Side-chain substitutions in a minibinder against thiamine-phosphate synthase

The target is thiamine-phosphate synthase from Echinicola.

Target sequence: MTKINSLHYITPNLDHPKDYLDAIQSYCEAGGKWVQLRMKAFPKAVILRTAFGAKEICQRYGCSLIINDHPEIAHKSGADGVHVGKKDKSAKDIRECYGDRLLIGATANTLDDILVAAPVADYIGLGPLRYTSTKKDLSPILGIDGYQKIIPKSKNIFPHLPIIAIGGIIQDDLPALKAARLDGVAISGLLQKSSTPQILIEEIKNTFAYVDHCQ

Starting binder: DDDFDKYTDDDFKKLTDDEFEKFFDLVEEIYFNLKSGELEKLSDEFLEEFREFRKTETFKKAFGYYRKYPTPYLPMTDEDEEFILELGVR

Predicted starting complex, target first:
């Protein structure tokens, strides 16, 4: 069983395949333990070859590797799992095809989304906390109030299902997210831009008190 | 002699996932057997397929893409590239 952590780093959009590997290596060196390779602008053949490199780095540092969107690439590369959004291949179909060979993360925007994914997902990314930068995005913002409504209901039904906050997380959000009973956060640009990533990683870990979820 | 640097990002967008996969599969098979000293393991059928593919605009665009966005998994030197390109020209 691969560990799920309180901090999930998602690679931001980068220009070259090597940049993704450099970002993952820097994250792992700074003490990160759970990363998602997300390469939306690249062909699958290039994502696969980058995933081989990402797996090698993650294995060296004991870091868990999740592939965005592509369960076949996760399987072929030896990654620990796959993360899918609501428009991607369904988490149910992935579990049916791969069994326990892949961790499955699923994006949720509502309690109903959680209810659909929870029987087959190993963790939930629940959000968005706030708008990021899409001016045409009509997706409802959850905000802290949304988390406060959803999380208790979800934990009553699925008490062992980790729920990670997604969408526009900044450092000042951490106390409120902990108080709302999130199990962790997913970040991308915040960590990429930090001049002190090790300190940020440590603060997030301390806020959510890391516990092995998949022993 | 081919000019692989002439292709643009608009040209690369015309390549399908299957075309990229074919490019990498064939080139990697040659590359890894070259580095291991096992070129004799490449069948005549494989070499014929590569030679036909090497002639296409698809191959040329994919090679241009690789030169612009190289993957660390396939760390070809200029000498490696020249050998592979020459192998496809009979």

Every structure here is computed, so each effect on binding is a prediction rather than a measurement.

In the starting binder, our first parent sequence, Phe20 touches target Pro43, Glu21 forms a salt bridge with target Arg49, Tyr65 rests on target Pro43 and Val46, and Tyr73 lies against target Arg49 and Phe52. Would Phe20Tyr, Glu21Val, Tyr65Thr and Tyr73Gly together help or hurt the interaction?

Prediction: Hurt, badly. No reliable bound arrangement emerges. Losing a charge pair and two aromatic rings probably removes too much interface, though no single substitution can be blamed.

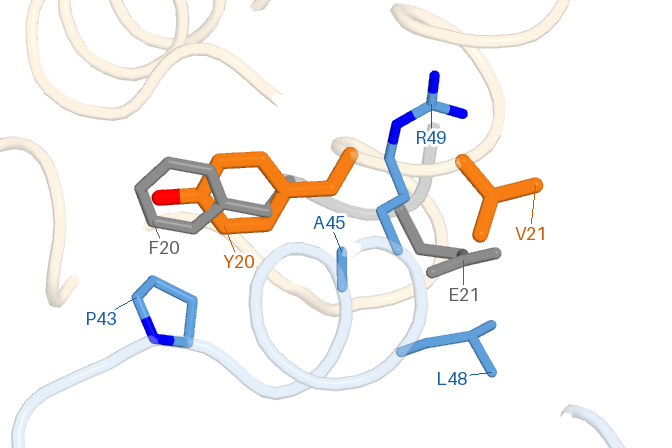
Phe20Tyr and Glu21Val near target Pro43, Ala45 and Arg49, with old side chains gray, new ones orange and target residues blue. These views use one predicted model apiece and draw its polar contacts as dashes; some don't hold up in repeat predictions, and the text doesn't count them.

Take just the binder's helix 2 ring that touches target Pro43. Is the Phe20Tyr variant a stronger binder?

Prediction: No, it's weaker. Tyr20 reaches target Val46 as well as Pro43, but the binder shifts, and its Tyr65 leaves both for target His16. Accommodating the hydroxyl may cost better packing nearby.

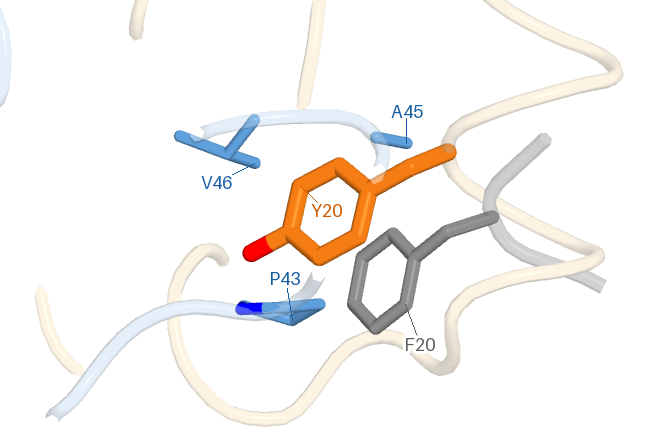
Phe20Tyr beside target Pro43, Ala45 and Val46.

Binder Pro70, in helix 4, only grazes target Pro17. How would you rate Pro70Trp?

Prediction: Harmful, most likely. The tryptophan finds no lasting partner, and the binder moves, pulling its Phe24 and Tyr65 off target Val46. The rigid ring may fit poorly here.

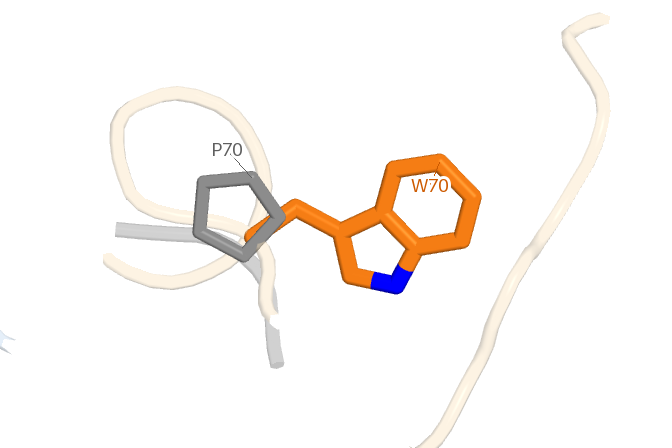
Pro70Trp, with the old binder laid onto the new pose and no target residue close enough to draw.

Binder Glu21 and Tyr73 both meet target Arg49, while Tyr65 covers target Pro43 and Val46 and Tyr69 touches target His16. Would Glu21His, Tyr65Trp, Tyr69Val and Tyr73Met help or hurt?

Prediction: Hurt, severely. The binder can no longer be placed with confidence. A plausible cause is giving up a salt bridge while reshaping three tyrosine contacts.

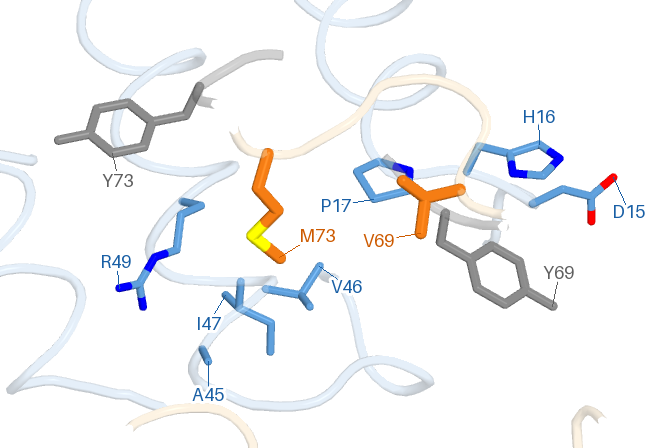
Tyr73Met and Tyr69Val laid onto the earlier pose, with target His16, Pro17, Val46 and Arg49.

Binder Thr58 sits in helix 4 without a stable target contact. Is the Thr58Lys variant a stronger binder?

Prediction: No, it binds about as well. Lysine finds no partner either, and losing the contact between binder Thr71 and target Arg49 seems to matter little. The parent sequence stays.

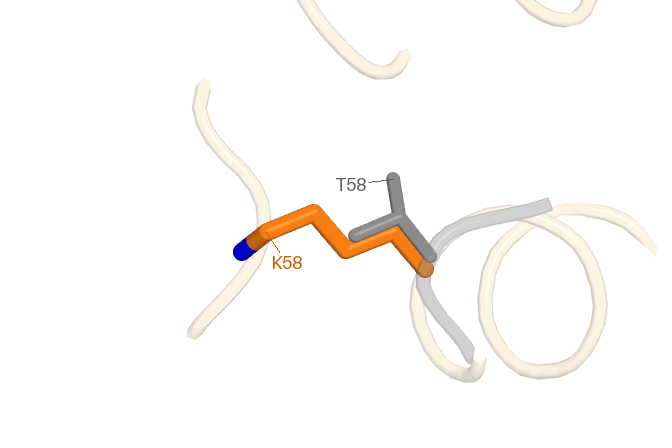
Thr58Lys, with no target residue near enough to show.

Binder Pro72, in helix 4, rests against target Lys18 and Leu21. How does Pro72Trp rate as a modification?

Prediction: Beneficial, most likely, and it enters the parent sequence. In a shifted pose, Trp72 spans target Leu21, Gln25 and Ile57, and binder Asp17 gains a hydrogen bond to the backbone of target Ala45. The broad indole probably buries nonpolar surface beyond proline's reach, outweighing the departure of binder Tyr65 from target Pro43 and Val46.

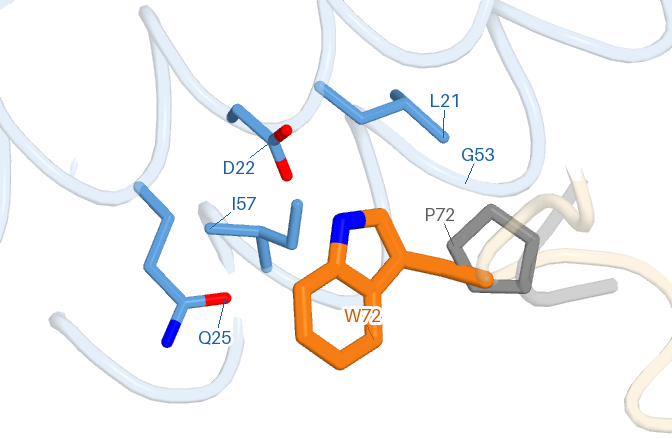
Pro72Trp near target Leu21, Gln25 and Ile57, with the old binder laid onto the new pose.

Binder Lys14, in helix 1, has no lasting contact with the target. Would Lys14Glu help or hurt?

Prediction: Hurt, by a lot. Glu14 makes no steady contact either, yet the bond to target Ala45 disappears, along with binder Tyr65's contacts to target His16 and Pro17. The charge reversal may act indirectly; local contacts don't explain it.

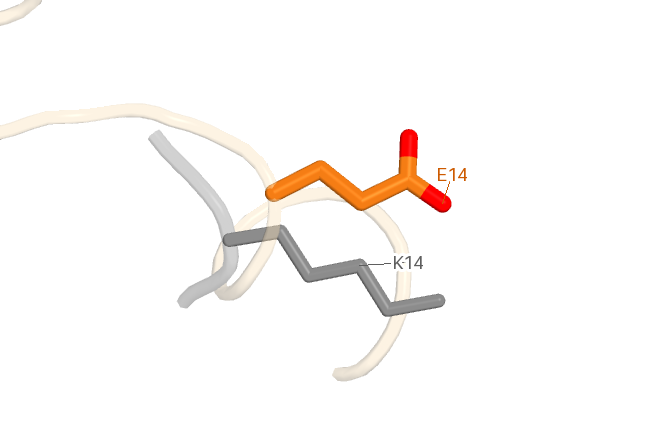
Lys14Glu, with the old binder laid onto the new pose and no target residue in range.

In the current parent sequence, Pro70 just brushes target Lys18. Is the Pro70Met variant a stronger binder?

Prediction: Yes, stronger, and the substitution is kept. Met70 settles against target Val46 and Arg49. As the pose adjusts, binder Tyr65 regains target Val46, and Trp72 adds target Lys18 and Thr50. Flexible methionine may fit where tryptophan could not, though the two are tried in different parents.

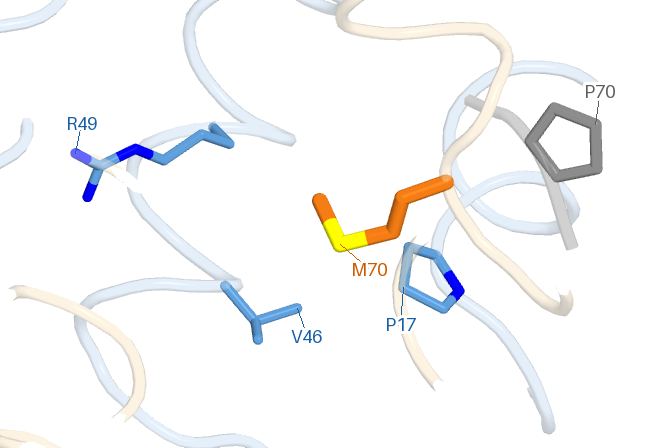
Pro70Met near target Pro17, Val46 and Arg49, with the old binder laid onto the new pose.

Target Arg49 forms salt bridges with binder Glu21 and Glu28 and lies against binder Phe24 and Tyr73. How would you rate Glu21Trp, Phe24Glu, Glu28Lys and Tyr73Trp together?

Prediction: Very harmful, most likely. No trustworthy pose remains. Removing both glutamates and placing a lysine near the arginine probably spoils the charge match, despite the new acid at position 24.

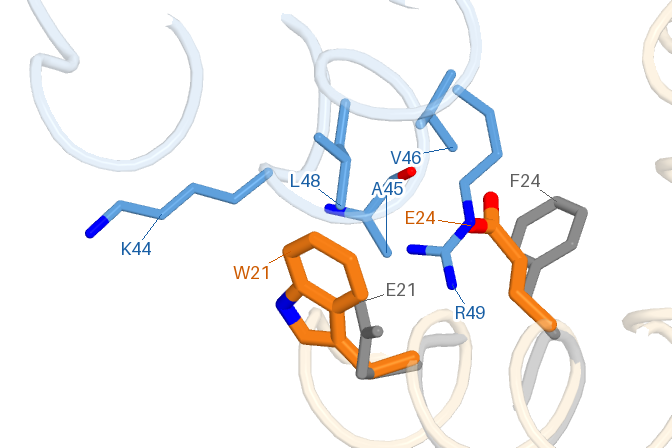
Glu21Trp and Phe24Glu laid onto the earlier pose, with target Ala45, Val46 and Arg49.

Binder Ile84, in helix 5, has no regular partner on the target. Would Ile84Asp help or hurt?

Prediction: Neither, really. Asp84 also stays out of the interface, which probably explains the indifference. Added contacts elsewhere, including binder Met70 with target Pro17, bring no clear benefit, and the substitution is left behind.

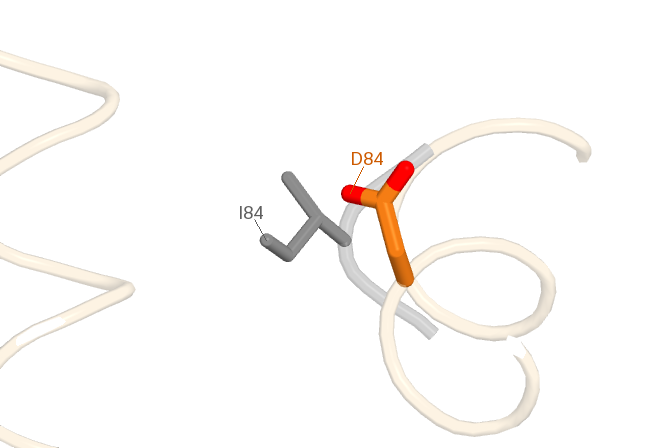
Ile84Asp, with no target residue close enough to appear.

Binder Phe20 now touches both Pro43 and Val46 on the target. Is Phe20Tyr a stronger binder in this setting?

Prediction: No, it binds about as well, and is not adopted. Tyrosine keeps the same partners. The pose with Met70 and Trp72 apparently tolerates a hydroxyl that the starting binder does not.

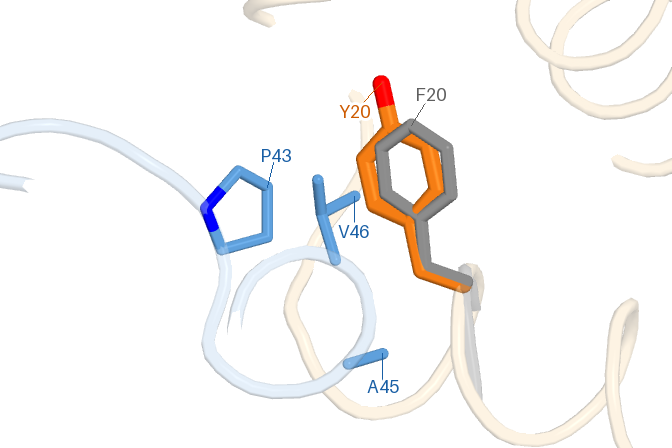
Phe20Tyr with target Pro43, Ala45 and Val46.

Binder Asp17, in helix 2, touches target Pro43 and Lys44 and hydrogen-bonds to the latter's backbone. How does Asp17Glu rate?

Prediction: Harmful, most likely. Glutamate makes the same contacts, so they don't account for the loss. Its extra methylene may be harder to hold in place in this parent.

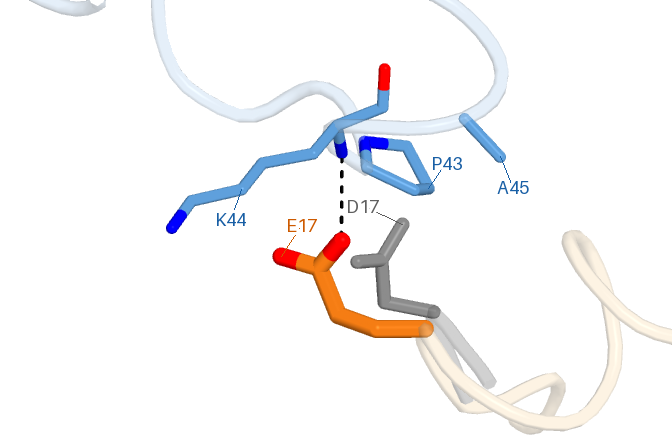
Asp17Glu beside target Pro43, Lys44 and Ala45.

Binder Phe20 rests on target Pro43 and Val46, while binder Asp2 in a loop, Phe63 in helix 4 and Glu86 in helix 5 lack stable target contacts. Would a step combining Asp2Phe, Phe20Tyr, Phe63Trp and Glu86Lys help or hurt?

Prediction: Help, and all four join the parent sequence. Tyr20 keeps only target Pro43, and the other three remain outside the interface, while binder Tyr69 and Met70 gain target Pro17. Changes in internal packing or overall charge could be responsible, but no substitution can be credited alone.

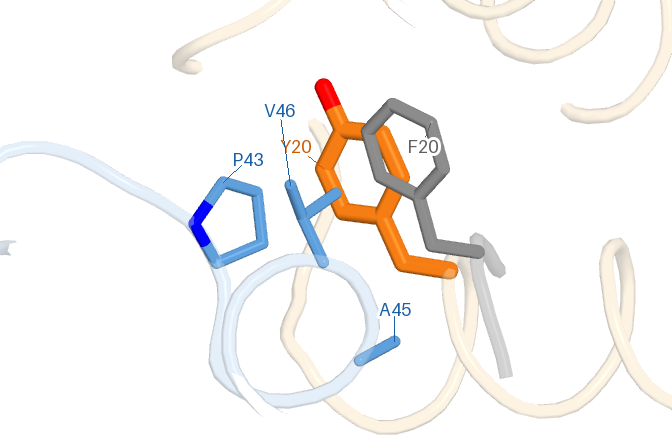
Phe20Tyr near target Pro43, Ala45 and Val46.

Binder Asp17 now touches only target Lys44, still bonding to its backbone. Is the Asp17Glu variant a stronger binder here?

Prediction: No, it binds about as well, so aspartate stays. Glu17 holds the bond and adds target Pro43, which this parent's aspartate misses. That may offset the cost of a longer chain.

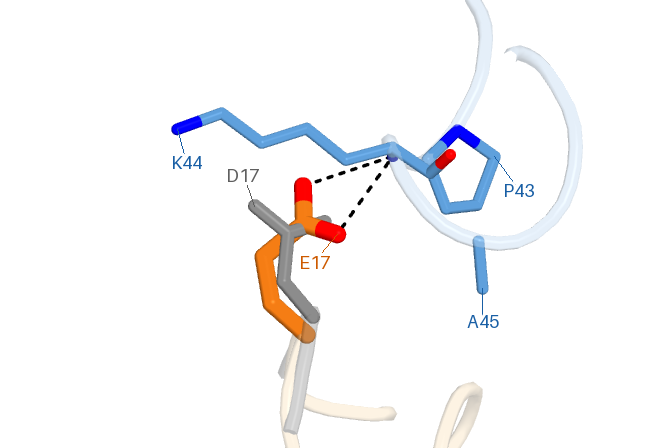
Asp17Glu with target Pro43, Lys44 and Ala45.

Binder Glu21, Glu28 and Tyr73 all engage target Arg49, while Lys68 in helix 4 skims target His16. How would you rate Glu21Leu, Glu28Asp, Lys68Asp and Tyr73Gln together?

Prediction: Very harmful, most likely. Asp28 keeps a salt bridge and Gln73 bonds to the backbone of target Gly53, but Leu21 and Asp68 hardly reach the target. The pose shifts, separating binder Asp25 from target Arg49 and binder Asp17 from target Lys44. The new contacts probably cannot repay the lost anchors.

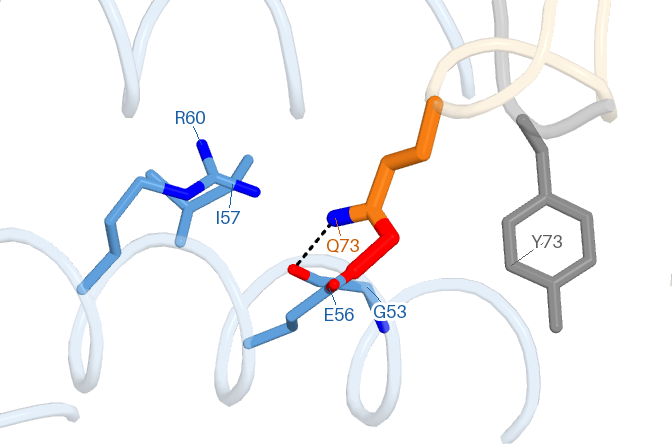
Tyr73Gln near target Gly53, Glu56 and Ile57, with the old binder laid onto the new pose.

Consider binder Lys68 alone, with its glancing contact to target His16. Would Lys68Gly help or hurt?

Prediction: Hurt, greatly. Glycine has no steady partner, and despite gains elsewhere, binder Asp25 loses target Arg49 and binder Tyr69 loses target Pro17. Glycine may loosen the helix, or the positive charge, also removed by Lys68Asp, may matter.

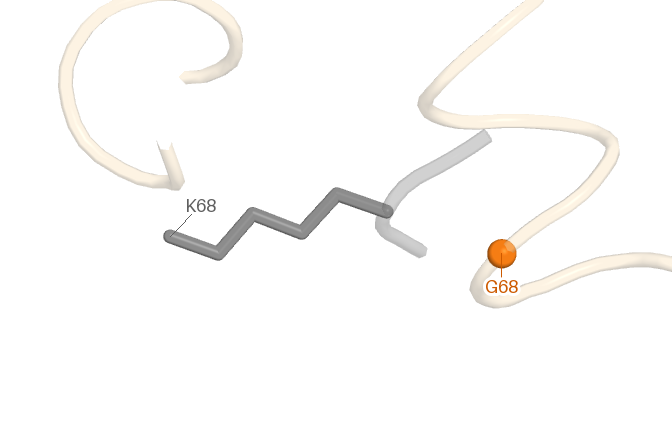
Lys68Gly, with no target residue within drawing distance.

Binder Phe24, in helix 2, lies against target Arg49. Is the Phe24Trp variant a stronger binder?

Prediction: No, it's far weaker. Trp24 still meets the arginine, while binder Tyr20 gains target Val46 and binder Tyr69 loses target Pro17. The larger ring may crowd its neighbors, but these modest changes don't explain so large a drop.

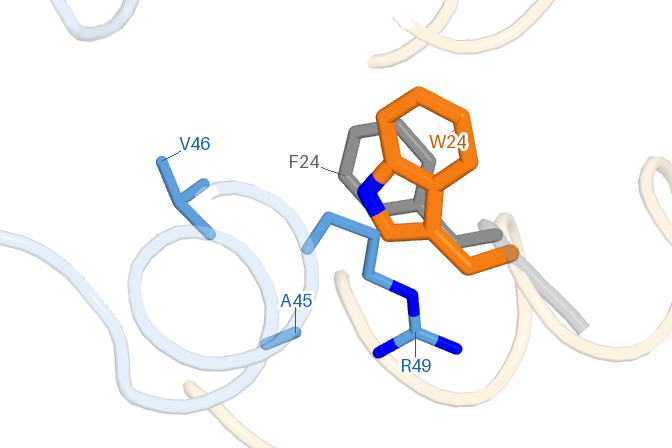
Phe24Trp beside target Ala45, Val46 and Arg49.

The best design carries Asp2Phe, Phe20Tyr, Phe63Trp, Pro70Met, Pro72Trp and Glu86Lys. It is predicted to bind far better than the starting binder, with a confidently modeled interface.

Final binder: DFDFDKYTDDDFKKLTDDEYEKFFDLVEEIYFNLKSGELEKLSDEFLEEFREFRKTETFKKAWGYYRKYMTWYLPMTDEDEEFILKLGVR

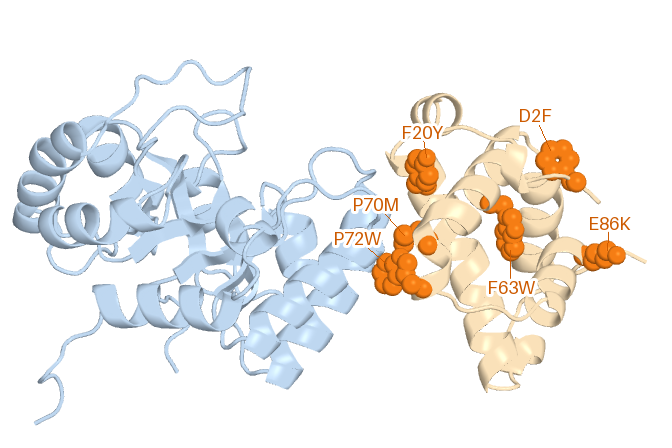
The final complex, with the target pale blue, the binder pale orange and side chains that differ from the start as orange spheres.

So what does this target want? On binder helix 2, the predictions favor acids at 21, 25 and 28 around the positive charge of target Arg49, with phenylalanine at 24 lying against it. Aspartate at 17 holds the backbone of target Lys44, and glutamate is no improvement. An aromatic ring at 20 covers target Pro43, with tyrosine acceptable in some backgrounds.

On binder helix 4, they favor flexible, nonpolar methionine at 70 against target Pro17 and Val46, and broad tryptophan at 72 across target Pro17, Lys18, Leu21 and Thr50. These are the two gains traceable to single substitutions. Tyrosines at 65, 69 and 73 complete the interface, though they are only ever replaced in groups.

The predictions argue against stripping acids from around target Arg49, putting tryptophan at binder position 24 or 70, and making Lys14Glu or Lys68Gly. Those two lysines show that a residue with little or no target contact is not necessarily free to change.